Side-chain swaps in a minibinder against nuclear transport factor 2

The starting design is a 63-residue minibinder that lies across the beta sheet of its target, nuclear transport factor 2 from Spirurina. Every structure and binding outcome here is a computed prediction, with no assay behind it.

Target: MSKLAVEDETACTAAKKFTDLFYDAVDRKRNKMNFLYTDGAMLVWNGNALRGVEIIAKFYDSLPNSTHTLESLDCQYIDSSDQARPLVVLAVGKVVLGQMTHAFTQTLVLTLEDEKYKILSDRFRFVD

Starting binder: EIKRLRFRLYIYENEDGNTYTFVLTYRDKDGEERTITWESSDADRDLIITVALELYVLIRLRR

Computed backbone of the complex, before any changes:
């Protein structure tokens, strides 16, 4: 098994675990969203830029009820001069938001903080 | 069942210290390896990564 194949398997396991946690939180445990972001994280939601974990958490509190269904997931570690390599996640799926259904794409840059992944950068958009 | 989008993203800091070169590789529907290369002058690497991957998804969703 090549070194790249081992790294891809490790990345996929981490990304799947994080996205399971993330979508469960946004759909059913909105008071937990702040724990998933770094303090200075950036969220761009359908073109709306939200800086900082407190503003992001308030945004999620105001968002209609949602149900996300993931259809595609891909991920990769990015080489970095830091000891902790960022994990990049690309998710594509469908969301029922209030009474409307949308196709979506979501890209995440994750960093490892105290042995837990947290979001540094998050970009979400409807693609239908 | 979750389908995977297969890509590899390489990021290089250019010698000017102000720009990055991105190289995205993937296989198209016919199995051909494709490469997209671009540069960005923005210092916020993490934001640029998310923009690049969003654009990649939009390209892959087109026929």
């Amino acid at each position: 098994m090549s070194k790249l194949a081992v790294e891809d398997e490790t990345a996929c396991t981490a990304a799947k675990k994080f996205t399971d946690l993330f979508y469960d939180a946004v759909d059913r445990k909105r008071n937990k969203m702040n724990f998933l972001y770094t303090d200075g994280a950036m969220l761009v939601w359908n073109g709306n830029a939200l800086r900082g974990v407190e503003i992001i958490a308030k945004f999620y509190d105001s968002l209609p009820n949602s149900t996300h269904t993931l259809e595609s997931l891909d991920c990769q570690y990015i080489d970095s001069s830091d000891q902790a390599r960022p994990l990049v996640v690309l998710a594509v799926g469908k969301v029922v938001l209030g009474q409307m259904t949308h196709a979506f794409t979501q890209t995440l840059v994750l960093t490892l903080e105290d042995e837990k992944y947290k979001i540094l950068s998050d970009r979400f958009r409807f693609v239908d | 069942e979750i389908k995977r989008l297969r890509f590899r993203l390489y990021i290089y800091e250019n010698e000017d210290g102000n720009t990055y070169t991105f190289v995205l590789t993937y296989r198209d529907k016919d199995g051909e390896e494709r490469t997209i290369t671009w540069e960005s002058s923005d210092a916020d690497r993490d934001l640029i990564i998310t923009v690049a991957l969003e654009l990649y998804v939009l390209i892959r969703l087109r026929r």

The binder's N-terminal loop and first strand run alongside target residues Leu70 to Gln76. Its helix covers a hydrophobic patch formed by the target's Val88, Leu90 and Val109, and reaches target Arg123 and Arg125. Each mutant is made from the best design so far and compared with it, and its swaps are kept only if it does better.

1. The swaps are p.Arg8Lys and p.Leu9Lys, in the first strand. Binder Arg8 forms a salt bridge with target Asp8 and touches Leu4 and Gln76, while binder Leu9 makes a backbone hydrogen bond to that glutamine. So here's the deal with this mutant: it is predicted to bind far worse. No reliable pose emerges. Lysine keeps arginine's charge but may miss its geometry, or a new charge at position 9 may be unwelcome.

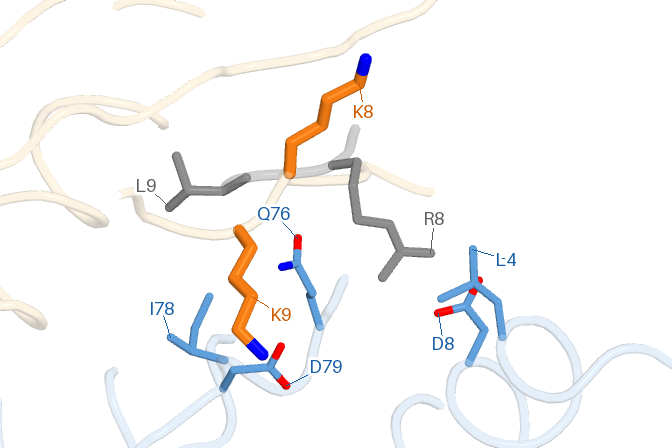
The p.Arg8Lys and p.Leu9Lys swaps overlaid on the earlier pose, with old side chains gray, new ones orange, and target residues including Leu4, Asp8 and Gln76 blue. These views use one predicted model apiece and draw its polar contacts as dashes; only those that persist from model to model count as bonds in the text.

2. Two changes are made to the binder's loop: p.Arg4Met and p.Phe7Asn. The arginine pairs with target Asp74 and touches Cys12, and the phenylalanine rests on target Asp74 and Leu90. The predicted outcome for binding is a steep decline. The binder's placement is uncertain, but losing a salt bridge and an aromatic contact together is a plausible cause.

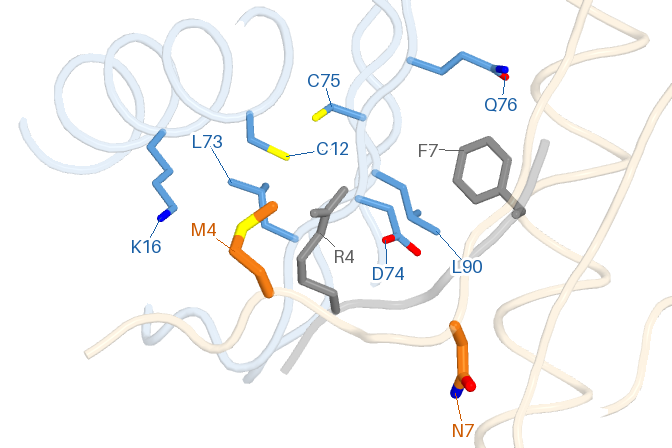
The p.Arg4Met and p.Phe7Asn swaps near target Cys12, Asp74 and Leu90.

3. This mutant carries p.Arg4Tyr and p.Arg8Gly, replacing the arginines that pair with target Asp74 and Asp8, respectively. Here's what that does to the binder: it sharply lowers predicted affinity. There is no trustworthy pose to inspect. Neither replacement can complement an acid's charge, and glycine may also loosen the strand.

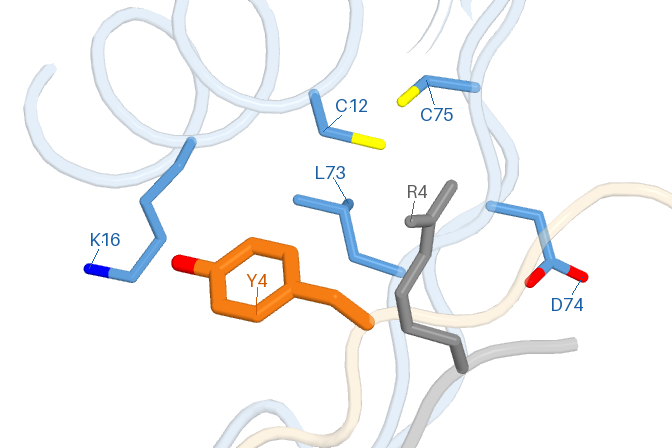
The p.Arg4Tyr swap beside target Cys12, Lys16 and Asp74.

4. Here p.Lys3Ile in the loop joins p.Glu54Gln in the helix. The lysine's backbone bonds to the backbone of target Glu71 and Leu73, and the glutamate bridges to target Arg123 and Arg125. The model's output is impaired binding. Binder Ile3 keeps the backbone bonds and adds one to target Ser72. Binder Gln54 still touches both arginines but loses the salt bridges, making it the likelier culprit.

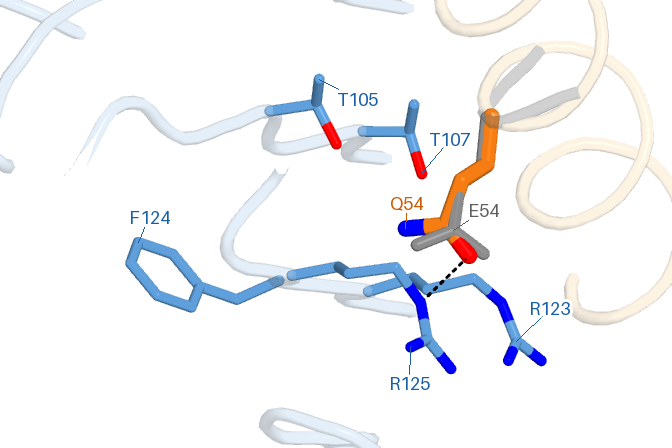
The p.Glu54Gln swap with target Arg123 and Arg125.

5. Take p.Ile2Thr with p.Arg8Leu. The loop isoleucine nestles against target Lys16, Leu70, Ser72 and Leu73, and the arginine pairs with target Asp8. The deal here is that the mutant is expected to bind worse. Its contacts can't be read reliably, though threonine offers less hydrophobic surface and leucine cannot form a salt bridge.

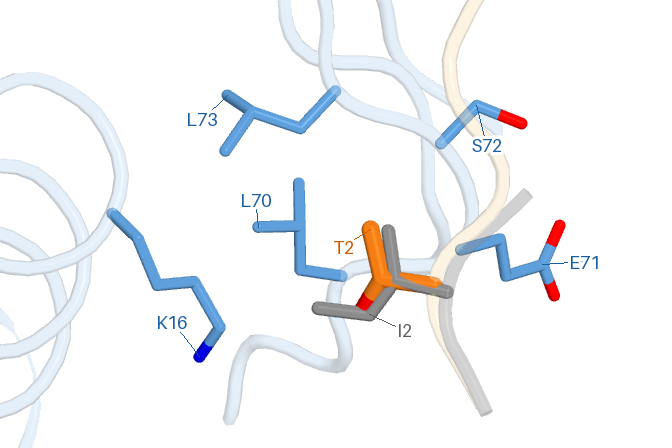
The p.Ile2Thr swap among target Lys16, Leu70 and Leu73.

6. The swaps are p.Lys3Asn and p.Arg45Tyr. The lysine holds target Glu71 and Leu73 through its backbone, while the helix arginine only grazes target Asp79, Ser80 and Pro86. The computed outcome is a decline in binding. No dependable pose results, and the old contacts don't explain the loss.

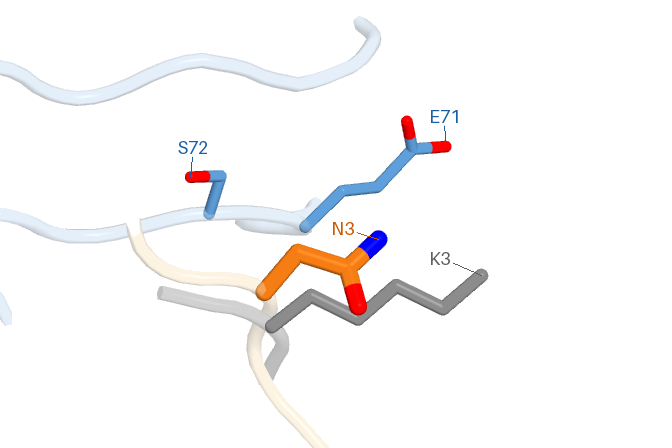
The p.Lys3Asn swap next to target Glu71 and Ser72.

7. The helix receives p.Ile49Arg and p.Leu58Ala. The isoleucine sits on target Val88 and Val109, and the leucine on target Val127. What this does is lower predicted affinity a great deal. The binder can't be placed with confidence. Probably a charge fits poorly between the valines, and alanine may give up useful packing too.

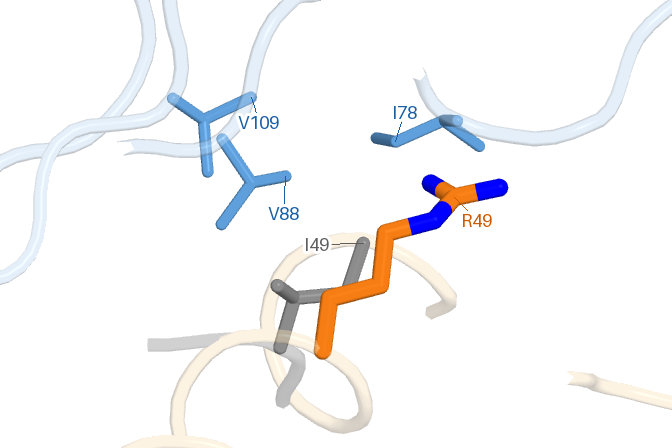
The p.Ile49Arg swap facing target Ile78, Val88 and Val109.

8. This mutant combines p.Leu47Ala and p.Leu53Asn in the helix. Binder Leu47 just brushes target Val44, Ser121 and Arg123, whereas binder Leu53 presses against target Val88 and Thr107. The model reports severely impaired binding. With the pose unresolved, a reasonable guess is that asparagine's polar amide is costly to bury on this patch.

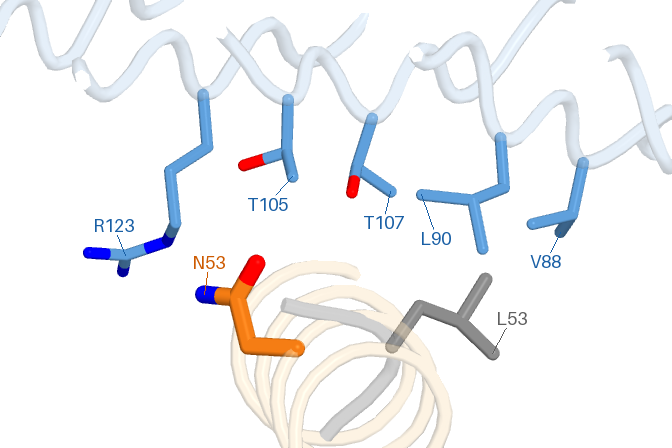
The p.Leu53Asn swap over target Val88, Leu90 and Thr107.

9. Now p.Arg45His accompanies p.Leu53Lys. The arginine skims the target loop at Asp79 and Ser80, and the leucine covers target Val88 and Thr107. So here's the deal: predicted binding is far worse. No clear pose appears. Lysine, like asparagine, may be too polar for position 53, although neither is tested alone.

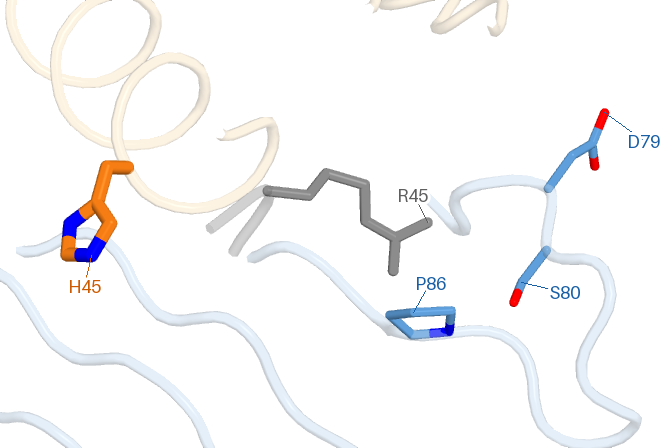
The p.Arg45His swap overlaid on the earlier pose, near target Asp79, Ser80 and Pro86.

10. The changes are p.Arg6Pro in the loop and p.Asp46Asn in the helix. The arginine makes a backbone hydrogen bond to target Asp74, and the aspartate lies against target Val109. The predicted outcome for binding is an improvement, so both swaps carry forward. Binder Asn46 keeps that contact, reaches target Leu120 and gains a backbone hydrogen bond to target Ser121. Binder Pro6 hardly meets the target, and neighboring Leu5 loses some packing. Removing a charge beside hydrophobic residues may help, as may a stiffer loop.

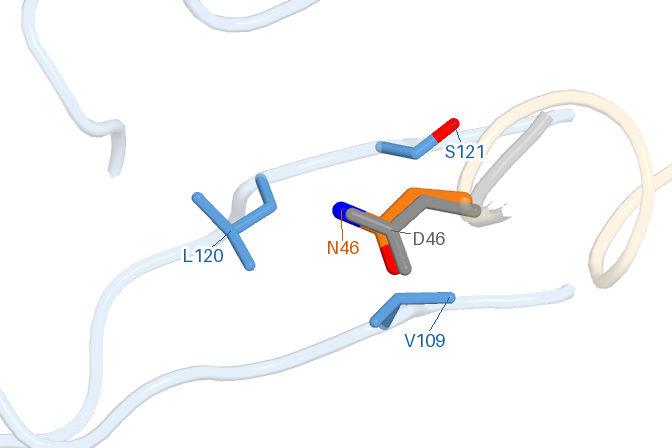
The p.Asp46Asn swap with target Val109, Leu120 and Ser121.

11. The helix takes p.Thr50His and p.Glu54Tyr. The threonine touches target Thr107 and Ser121 and hydrogen-bonds to Arg123, while the glutamate lies against target Arg123 and Arg125. Here's what the pair does: it greatly lowers modelled affinity. Binder His50 bonds to target Thr107 and Ser121 and spreads onto nearby residues, but binder Tyr54 is almost out of contact. The histidine may crowd its site, and tyrosine offers the arginines no negative charge.

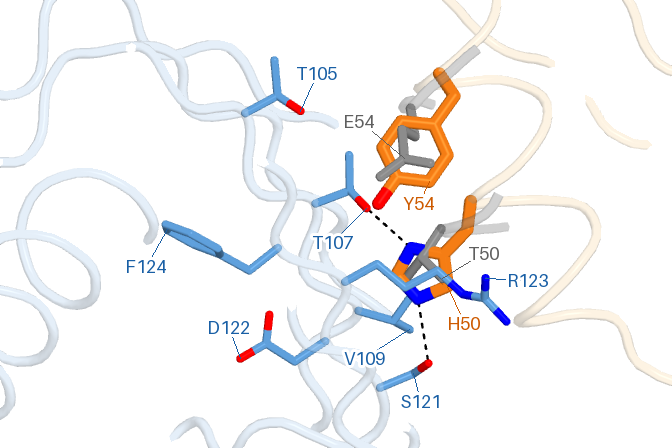
The p.Thr50His and p.Glu54Tyr swaps near target Thr107, Ser121 and Arg123.

12. This mutant has p.Ile2Leu and p.Val51Ala. The loop isoleucine now contacts target Leu70, Glu71 and Ser72, and the helix valine leans on target Arg123. The model's output is greatly improved binding, making this the best design so far. Binder Leu2 trades target Ser72 for Lys16 and Leu73. Binder Ala51 only skims the arginine, while binder Thr50 gains contact with target Leu108 and a hydrogen bond to Ser121. Leucine's shape may fit better, or alanine may let the helix settle; the credit can't be divided.

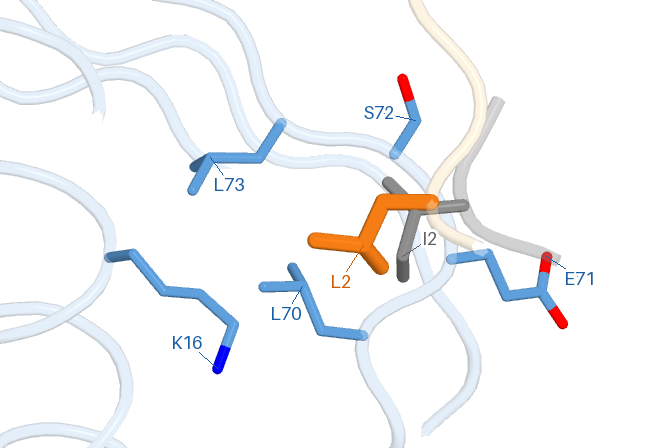
The p.Ile2Leu swap among target Lys16, Leu70, Glu71 and Leu73.

13. Take p.Tyr10Asn in the strand and p.Tyr56His in the helix. Binder Tyr10 has no consistent target contact, and binder Tyr56 rests on target Leu90. The deal with this mutant is much worse predicted binding. Binder His56 scarcely reaches the leucine, and binder Ile11 loses target Ile78. Thinner hydrophobic cover could be responsible, or the strand tyrosine may support the binder's own fold.

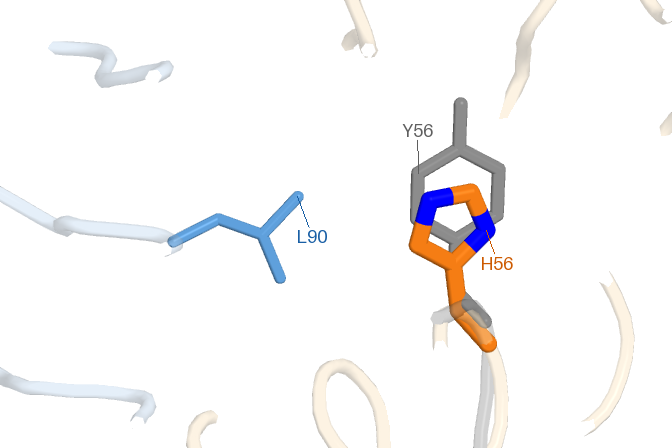
The p.Tyr56His swap beside target Leu90.

14. The changes are p.Arg8His and p.Leu53His. The arginine pairs with target Asp8, and the leucine spans target Val88, Leu90 and Thr107. The computed outcome is a large decline in binding. The pose is too uncertain to read, but histidine, polar and mostly neutral, probably replaces neither a cation nor an aliphatic side chain well.

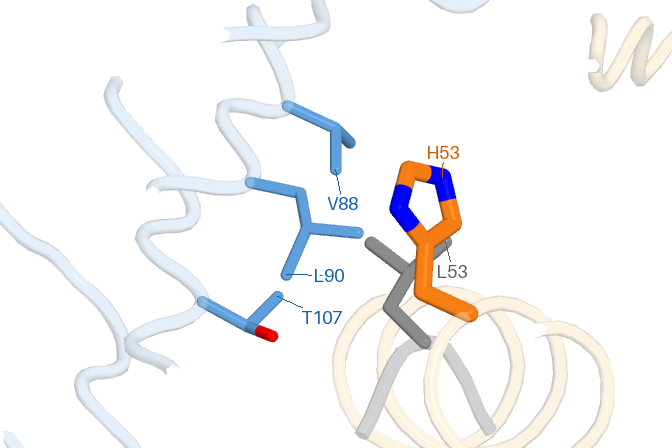
The p.Leu53His swap over target Val88, Leu90 and Thr107.

15. Here p.Arg8Glu joins p.Asn46Met. The arginine contacts target Leu4, Asp8 and Gln76, and the asparagine contacts target Val109, Leu120 and Ser121. What this does to predicted affinity is lower it sharply. Binder Met46 retains the asparagine's contacts, whereas binder Glu8 keeps only target Gln76. Suspicion therefore falls on the charge reversal, which puts an acid near target Asp8.

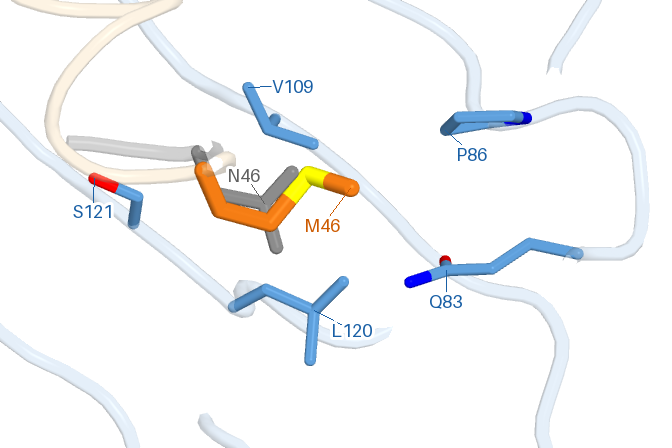
The p.Asn46Met swap with target Val109, Leu120 and Ser121.

16. The swaps are p.Leu47Glu and p.Arg63Glu. The helix leucine now has a backbone hydrogen bond to target Arg123, and the C-terminal arginine makes no lasting target contact. The model reports improved binding, and both swaps are kept. Binder Glu47 lies against target Met42 and forms a salt bridge with target Arg51, while binder Glu54 regains its bridge to target Arg123. Better charge matching probably outweighs the contacts lost nearby, though binder Glu63 could also contribute from a distance.

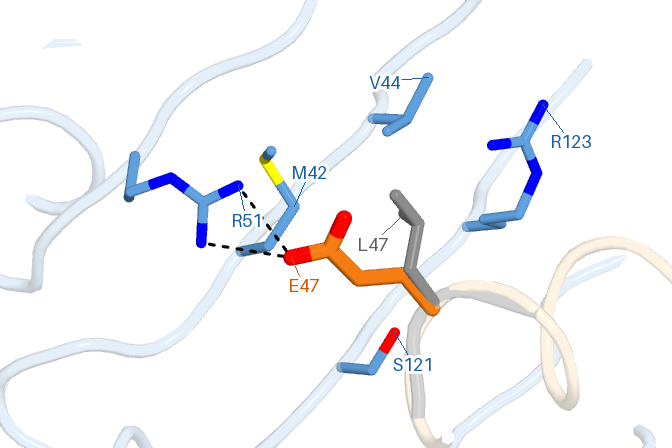
The p.Leu47Glu swap near target Met42, Arg51 and Arg123.

17. The helix receives p.Thr50Val and p.Tyr56His. The threonine hydrogen-bonds to target Ser121 amid Thr107, Leu108 and Arg123, and the tyrosine covers target Leu90. So here's the deal with this pair: it is predicted to bind worse. Binder Val50 keeps the packing and adds target Val109, but has no hydroxyl for the serine. Binder Asn46 also loses its bond to that serine, and binder His56 again makes little contact. Either swap could account for the drop.

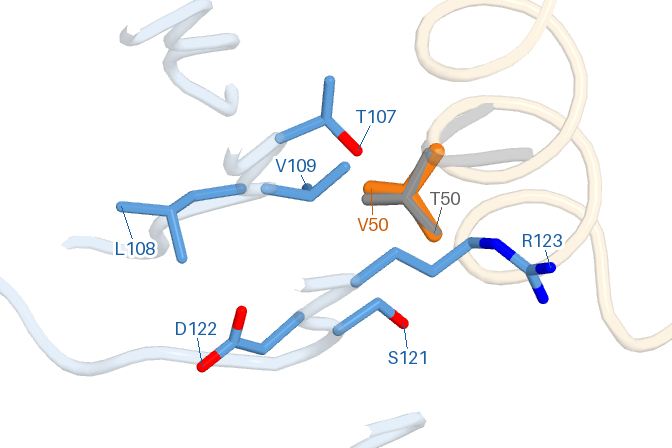
The p.Thr50Val swap among target Thr107, Val109, Ser121 and Arg123.

The best design overall is mutant 16, which carries p.Ile2Leu, p.Arg6Pro, p.Asp46Asn, p.Leu47Glu, p.Val51Ala and p.Arg63Glu. It is predicted to bind far better than the start, with a confidently modelled interface.

Final binder: ELKRLPFRLYIYENEDGNTYTFVLTYRDKDGEERTITWESSDADRNEIITAALELYVLIRLRE

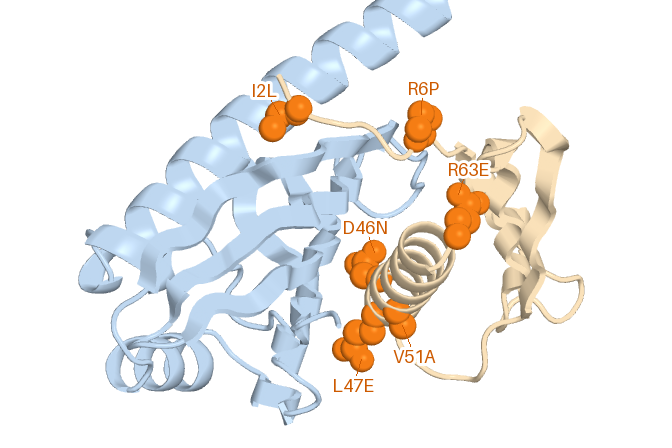
The final complex, with the target pale blue, the binder pale orange and side chains that differ from the start shown as orange spheres.

So what does this target want? Since the swaps all come in pairs, preferences at single positions are inferences. Along the loop and strand, the predictions favor backbone pairing with target Glu71 and Leu73, hydrophobic packing from binder Leu2 and Phe7, and arginines at binder positions 4 and 8 for target Asp74 and Asp8.

On the helix, they favor hydrophobic side chains at binder positions 49, 53, 56 and 57 over target Val88, Leu90 and Val109. Around target Ser121, the favored binder combination is neutral Asn46, hydroxyl-bearing Thr50 and small Ala51, with glutamates at 47 and 54 to meet target Arg51 and Arg123. The predictions argue against replacing binder Arg4, Arg8 or Glu54, enlarging Thr50 or removing its hydroxyl, and putting polar or charged groups on the hydrophobic patch.